# Fitting an antibody to a basic patch on a transcriptional regulator

This site on a Hyphomicrobiales transcriptional regulator mixes lysines and arginines with aromatic rings and exposed backbone. Its basic side chains have charged tips on hydrocarbon stems, so an antibody Fv must accommodate both while replacing the hydrogen bonds that the surface makes with water.

Target: MDQTLFSNLCKAGKFKEALGLAIQGHEHEKYTPSRFSIDKKTRLPIFYRGNKRVEPDEEGVWQLAKNPNP

Starting Fv: VH: QVQLQQSGPRLVRPSQTLSLTCAISGDSISGDDVEWSWIRQSPSRGLEWLGRTNYEDAWQDDYAVSVKSRITVNPDTSRNQFTLQLNSVTPEDTALYYCAREYRNHETNPTKIDYWGQGTLVTVSS VL: QSALTQPASVSGSPGQSITISCTGTSSDEGNLDSLSWYQQHPDKAPKVLLYEVNKRASGVSSRFSGSKSGNTASLTISGLQAEDQADYHCSSITDDDNIVFGGGTKLTVL

Modelled complex:
């Protein structure tokens, strides 16, 4: 995943486009996100795969969030 | 008080498009923590979730695999309503159709379907 | 695709406790944490009873309780009453953010 483009889309509030970038070419990987919500305090997106929160690692590979399903 | 009022035709011919409307009162279609869905019920398949739309800065759509190629759920913020379009229907699409509200927990995805429309029995027949 | 399996029917007498099961697949890690239960009387829309396994929806009697063990969620109705005669559906979210329902359980109060 192009992490710079992803980060810029998220900062610009273009979360649906950021989700599309995350899915493209990765549709069947275990932790690829399928939807998002917006954290009301930070205004940053929270990405999900099923009922599990997911986030990209340093290499742009999607993993379970450090605190999945708090 | 939240109410969901359904409207639309009850008889649709095979190969045509089934279109239903759900008008929302007592809530906003672009409201926080809610999602808007269509669910159908038949004796042979029970309850089937068809798809949803929700607003989180932009509209997101999710559709059941079984209908994904034929379905669209469209929000209309100006009328505070949403529609179901199901293309190329067959008699297997005969069912009681509900619109519904899903409550979303920000820590997890939607956890309950707390308001349902009255239901519309749609018959697909020549 | 996740499948939720419910018994087709259960029965009980007034005053008894009954339990309705809802079994998912072993591959659906954590998805049953979002499991919900719906009551449906004839010719009416479903009504949410429980969500997130054991949380009661507003106005729902404490006679309705929920639990989960492994891949099986359970709805327990204590002090069974005639008006509890209805269809009961479990529901959960899938890994693809779809919602699935169990096949439904017809509760008969004898």
């Amino acid at each position: 995943m192009d992490q710079t483009l992803f980060s810029n889309l998220c900062k610009a509030g273009k979360f649906k486009e950021a989700l599309g970038l995350a899915i493209q070419g990765h549709e069947h990987e275990k932790y690829t996100p399928s939807r998002f919500s917006i954290d009301k305090k930070t205004r940053l997106p929270i990405f999900y795969r099923g009922n599990k929160r997911v986030e990209p690692d340093e290499e742009g590979v999607w993993q379970l969030a450090k605190n999945p399903n708090p | 008080q939240v109410q969901l009022q359904q409207s639309g035709p009850r008889l649709v011919r095979p190969s045509q498009t089934l279109s239903l409307t759900c008008a929302i009162s007592g809530d906003s279609i672009s409201g926080d923590d809610v999602e808007w869905s269509w669910i159908r019920q038949s004796p042979s398949r029970g309850l089937e979730w068809l798809g949803r739309t929700n607003y989180e800065d932009a509209w997101q759509d999710d559709y059941a695999v079984s209908v994904k190629s034929r379905i669209t759920v469209n929000p209309d913020t100006s009328r505070n309503q949403f529609t179901l379009q199901l293309n190329s229907v067959t008699p297997e699409d005969t069912a009681l159709y509900y619109c519904a509200r899903e409550y979303r927990n920000h820590e997890t995805n939607p956890t309950k379907i707390d308001y349902w429309g009255q239901g519309t029995l749609v018959t697909v027949s020549s | 695709q996740s499948a939720l399996t419910q018994p087709a029917s259960v029965s009980g007498s007034p005053g008894q406790s009954i339990t309705i099961s809802c079994t998912g697949t072993s591959s659906d890690e954590g998805n049953l944490d979002s499991l919900s239960w719906y009551q449906q009387h004839p010719d009416k829309a479903p009504k949410v009873l429980l969500y997130e396994v054991n949380k009661r929806a507003s106005g729902v009697s404490s006679r309705f309780s929920g639990s989960k063990s492994g891949n099986t969620a359970s709805l327990t109705i204590s002090g069974l009453q005639a008006e509890d005669q209805a269809d009961y559906h479990c529901s959960s979210i899938t890994d693809d953010d779809n919602i699935v329902f169990g096949g439904g359980t017809k509760l008969t109060v004898l």

Numbering runs sequentially along each chain, with no antibody scheme. However plausible, the structures and binding effects here are computed rather than measured.

At the start, heavy-chain D32 and D33 form salt bridges with target K40, while light-chain D95 and D96 pair with target K52 and R49.

## Candidate 1

Q: Would heavy-chain D57Q + light-chain D97N be considered an affinity-maturing change?

A: Yes, predicted affinity improves. In CDR-H2, D57 only grazes target I38, whereas Q57 brushes target G13 through K16 and F36. In CDR-L3, N97 keeps the aspartate's packing against target R35 and adds target S34. Both edits replace an acid with a neutral amide, and this comparison cannot divide the credit. Both enter the parent sequence.

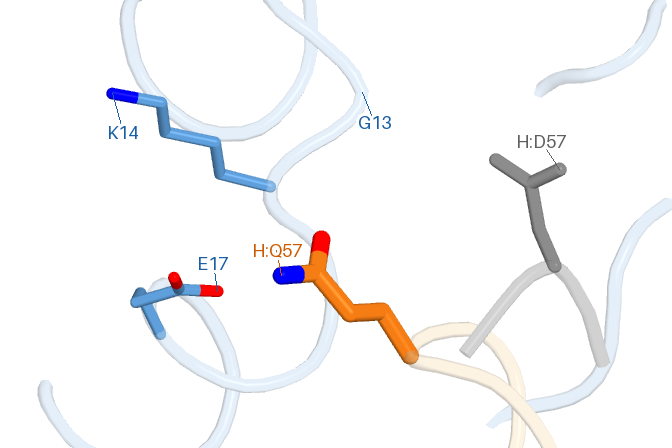
Heavy-chain D57Q near target G13, K14 and E17, with the old side chain gray, the new one orange and target residues blue. Each close-up shows one of several predicted models, with close polar atoms joined by dashes; some don't hold up in repeat predictions, and the text doesn't count them.

## Candidate 2

Q: Suppose heavy-chain Q60R were present. Would the Fv become a poorer binder?

A: Yes, a poorer one by prediction. In the current parent sequence, Q60 of CDR-H2 has no persistent target contact. R60 skims target I23, and heavy-chain W59 settles against target G20. Extra positive charge may suit this basic site badly, although no direct repulsion appears.

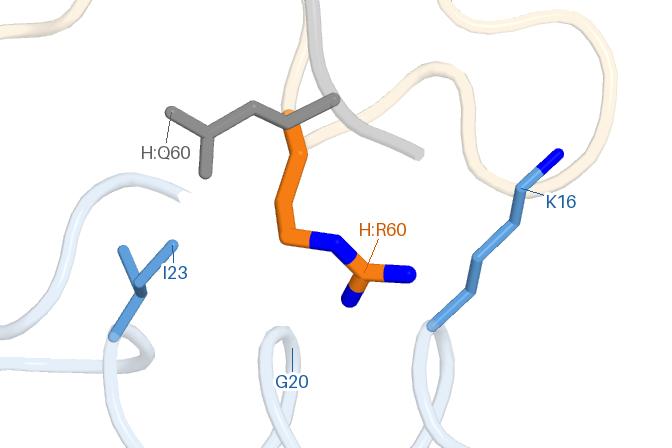
Heavy-chain Q60R with target K16, G20 and I23.

## Candidate 3

Q: Assume heavy-chain Q60D were introduced. Is binding predicted to drop?

A: Yes, it is predicted to drop sharply. The glutamine has no stable contact to lose, and the variant cannot be placed reliably on the target. Since arginine also does worse, the position may disfavor charge of either sign.

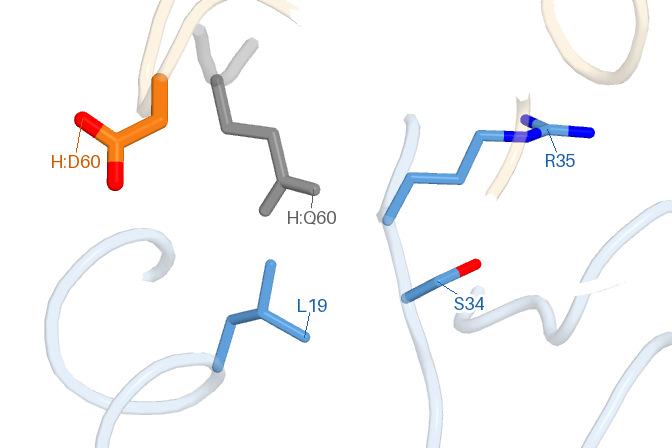
Heavy-chain Q60D with target L19, S34 and R35.

## Candidate 4

Q: Would heavy-chain Q57Y + light-chain S34Y mature affinity?

A: No, computed affinity erodes greatly. Heavy-chain Q57 lies lightly against target G13 through K16 and F36, and light-chain S34 in CDR-L1 just reaches target N51. The variant yields no trustworthy complex. A bulky ring may crowd either spot, but neither edit is tested alone.

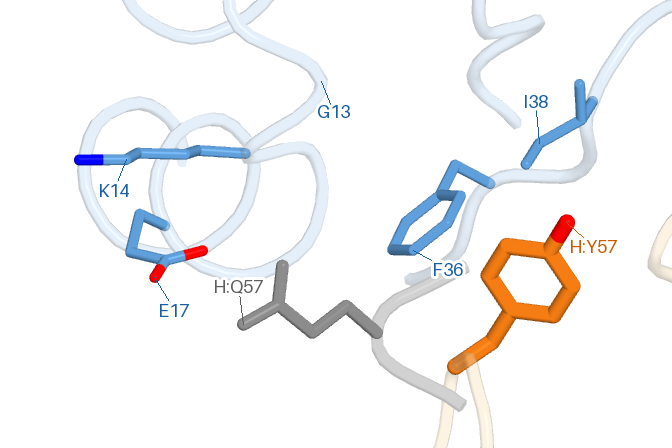
Heavy-chain Q57Y with target G13, K14, E17, F36 and I38.

## Candidate 5

Q: Suppose heavy-chain Q60L were present. Would binding be poorer?

A: No, it is modelled as about as good as before. Leucine rests against target K16 and L19, where glutamine has no lasting partner. The packing brings no clear gain, but its tolerance fits a preference for uncharged side chains here. The parent sequence keeps Q60.

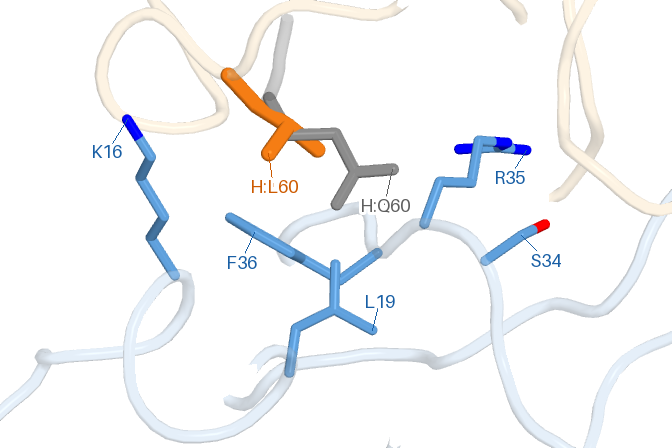
Heavy-chain Q60L with target K16, L19 and F36.

## Candidate 6

Q: Assume heavy-chain H106R + light-chain D95E were introduced. Is binding predicted to drop?

A: Yes, it is predicted to drop. In CDR-H3, R106 retains the histidine's backbone hydrogen bond to target Y48 and adds a bond to the backbone of target I38. It also lies against the like-charged target K40, as the acidic heavy-chain D32 now does. In CDR-L3, E95 preserves contacts with target S34, R49 and G50 and gains a salt bridge to R49. Repulsion at target K40 may outweigh these gains, though the longer acid could also be responsible.

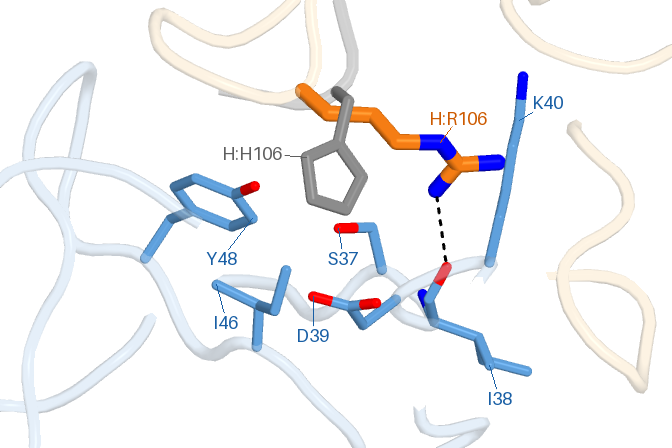
Heavy-chain H106R with target I38, K40 and Y48.

## Candidate 7

Q: Would light-chain D33N count as affinity-maturing?

A: No, predicted affinity stays flat. This CDR-L1 aspartate grazes target N51, and asparagine grazes both N51 and target N69. Heavy-chain T108 gains a backbone hydrogen bond to target Y48. The charge seems dispensable in this background, and the edit is not kept.

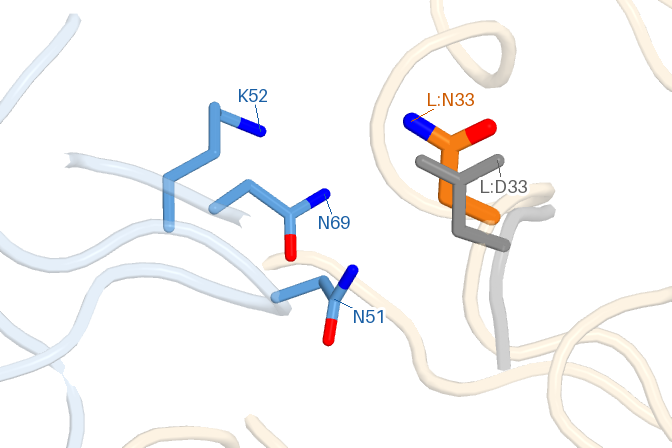
Light-chain D33N with target N51, K52 and N69.

## Candidate 8

Q: Suppose heavy-chain W59F + Q60E were present. Would the Fv bind less well?

A: Yes, it is expected to. Neither original CDR-H2 residue holds a stable contact. F59 packs against target K16 and hydrogen-bonds to it through its own backbone, while E60 finds no regular partner. The loss agrees with the other charged residues at position 60, but removing tryptophan may also matter.

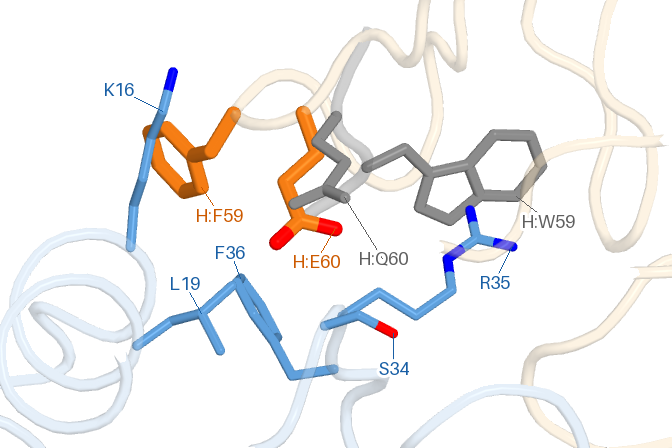
Heavy-chain W59F + Q60E with target K16, L19 and F36.

## Candidate 9

Q: Assume light-chain N97D were introduced. Is binding predicted to fall?

A: Yes, the predicted fall is large. N97 sits against target S34 and R35, and restoring the starting aspartate leaves no dependable binding geometry. The two are nearly identical in shape, which points to the added charge or the lost hydrogen-bond donor. A nearby arginine does not guarantee that an acid is welcome, perhaps because stripping water from a carboxylate is costly.

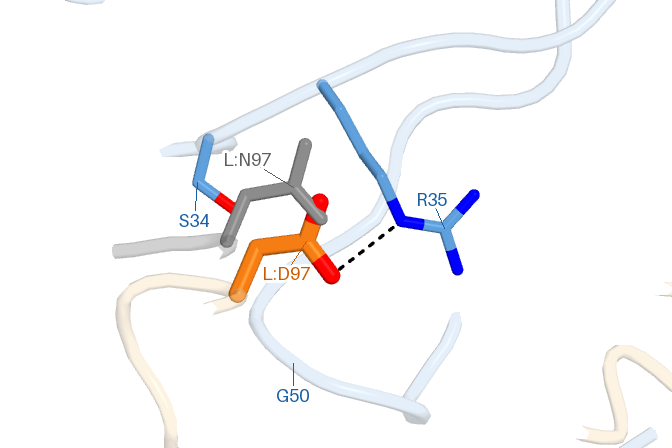
Light-chain N97D with target S34, R35 and G50.

## Candidate 10

Q: Would light-chain N97S be an affinity-maturing edit?

A: No, modelled affinity is about unchanged. Serine keeps the packing against target R35 and hydrogen-bonds to target S34, on which asparagine rests. Heavy-chain E35 and D62 gain salt bridges to target R35, which also comes near the like-charged heavy-chain R52. A smaller neutral polar residue appears sufficient, but N97 stays.

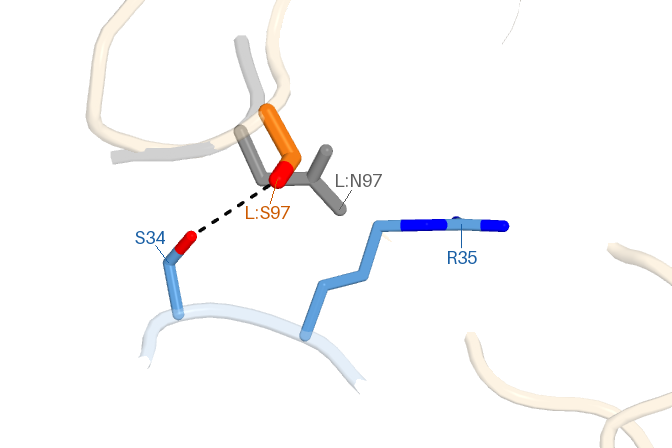
Light-chain N97S with target S34 and R35.

## Candidate 11

Q: Suppose light-chain G30N + N97H were present. Would this be a poorer binder?

A: No, it is predicted to bind about as well. Position 30 in CDR-L1 loses its backbone hydrogen bond to target N51. H97 keeps asparagine's packing against target R35, extends it to target Y48 and G50, and hydrogen-bonds to target S34 and the G50 backbone. Light-chain D33 pairs with target K52, and target R35 pairs with heavy-chain E35 while nearing heavy-chain R52. Gains and losses may cancel, and neither edit is retained.

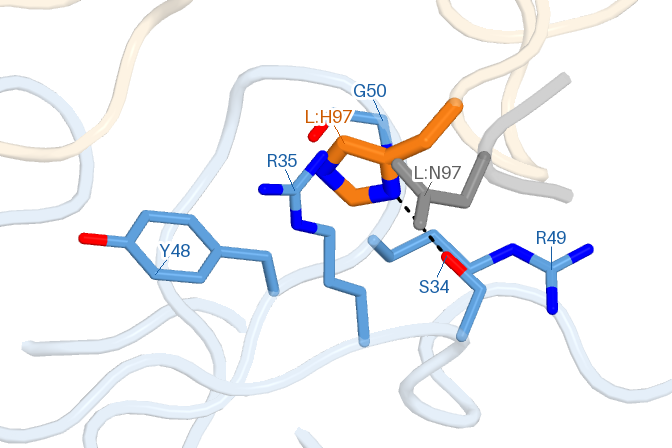
Light-chain N97H with target S34, R35, Y48 and G50.

## Candidate 12

Q: Assume light-chain I93V were introduced. Is binding predicted to drop?

A: Yes, predicted binding weakens. I93 in CDR-L3 lies against target G50, while the valine variant's placement is uncertain. Glycine has no side chain to offer, so the binder probably needs the extra reach of isoleucine.

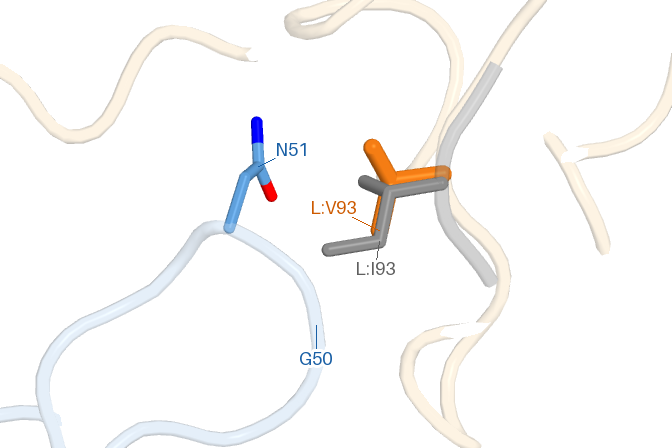
Light-chain I93V with target G50 and N51.

## Candidate 13

Q: Would heavy-chain A58L + light-chain N97D mature affinity?

A: No, predicted affinity erodes severely. A58 in CDR-H2 has no consistent contact, and light-chain N97 meets target S34 and R35. No reliable complex emerges for the variant. Because N97D alone produces a large loss, this says little about leucine.

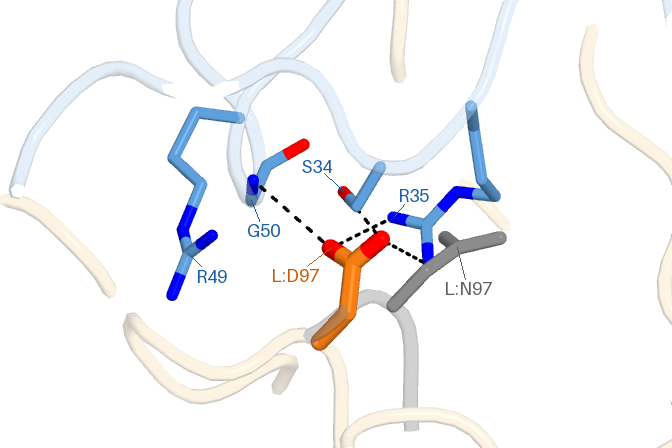
Light-chain N97D with target S34, R35, R49 and G50.

## Candidate 14

Q: Suppose heavy-chain A58F + light-chain I93M were present. Would binding suffer?

A: Yes, the computed binding is poorer. Unlike alanine, F58 reaches target K16 and F36. M93 keeps the contact with target G50 and adds target N51, but light-chain N31 loses its hydrogen bond to the N51 backbone. Methionine may disturb the fit around this loop, although the phenylalanine cannot be excluded as the cause.

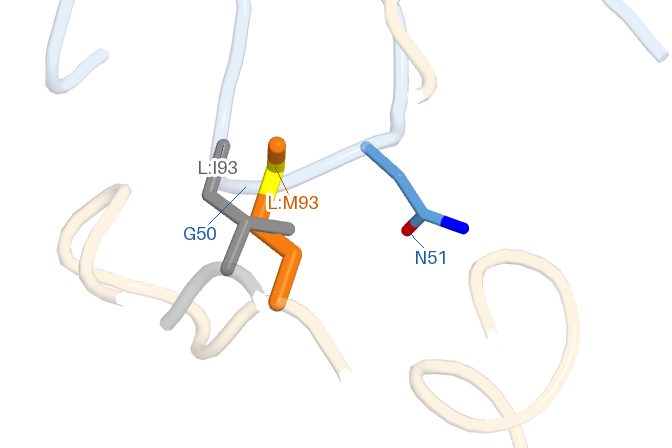
Light-chain I93M with target G50 and N51.

## Candidate 15

Q: Assume heavy-chain N54Y were introduced. Is binding predicted to drop?

A: No, it is predicted to rise greatly. N54 in CDR-H2 has no sustained target contact, whereas Y54 packs against target R35. An aromatic ring suits arginine, offering a surface for its stem and a possible cation–π interaction for its flat, charged tip. Salt bridges also appear from heavy-chain E35 to target R35 and from heavy-chain D32 to target K40. Tyrosine plausibly seats R35 well enough to offset its new proximity to heavy-chain R52. The edit joins the parent sequence.

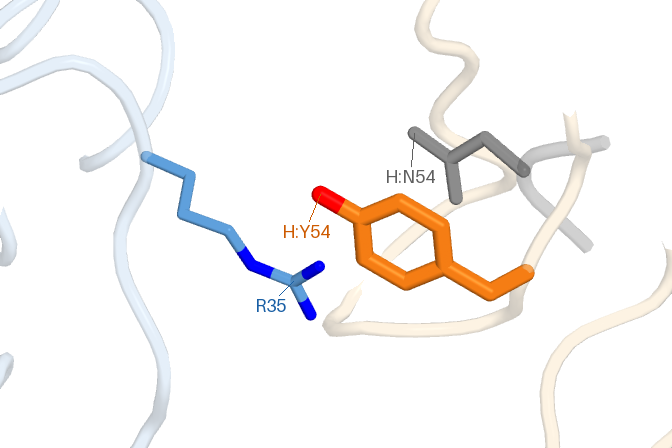
Heavy-chain N54Y with target R35.

## What this target wants

The best design is candidate 15, carrying heavy-chain N54Y + D57Q and light-chain D97N. It is predicted to bind far better than the starting Fv, with moderate confidence in the modelled interface.

Final Fv: VH: QVQLQQSGPRLVRPSQTLSLTCAISGDSISGDDVEWSWIRQSPSRGLEWLGRTYYEQAWQDDYAVSVKSRITVNPDTSRNQFTLQLNSVTPEDTALYYCAREYRNHETNPTKIDYWGQGTLVTVSS VL: QSALTQPASVSGSPGQSITISCTGTSSDEGNLDSLSWYQQHPDKAPKVLLYEVNKRASGVSSRFSGSKSGNTASLTISGLQAEDQADYHCSSITDDNNIVFGGGTKLTVL

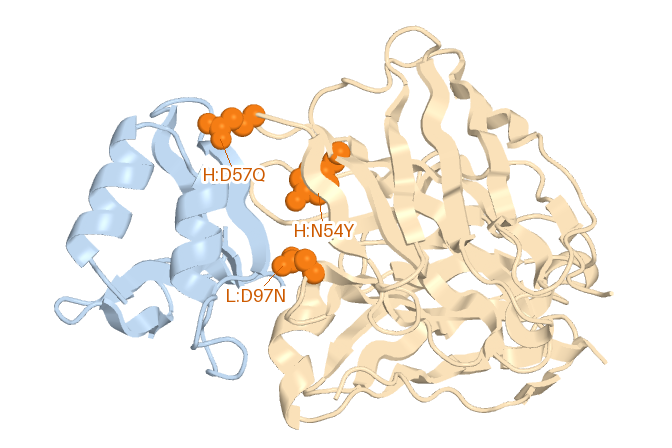
The whole final complex, with the target pale blue, the binder pale orange and side chains that differ from the start as orange spheres.

The predictions favor surrounding target R35 with a tyrosine at heavy-chain 54 and a neutral polar residue at light-chain 97, where asparagine and serine do about equally well. At the target's G50–N51 loop, they favor isoleucine over valine at light-chain 93, supported by hydrogen bonds from light-chain G30, N31 and D95.

In the final model, heavy-chain E35 pairs with target R35, and heavy-chain D32 and D33 with target K40, though no candidate tests these acids. Heavy-chain Q57 meets target G13, F15 and I38, but its own contribution is not isolated.

The predictions argue against aspartate at light-chain 97 and charge at heavy-chain 60. Less certainly, because the edits come in pairs, they disfavor arginine beside target K40 and tyrosines at heavy-chain 57 and light-chain 34. Added contacts alone do not ensure better predicted binding: each side chain has to suit the shape and charge of its own surroundings.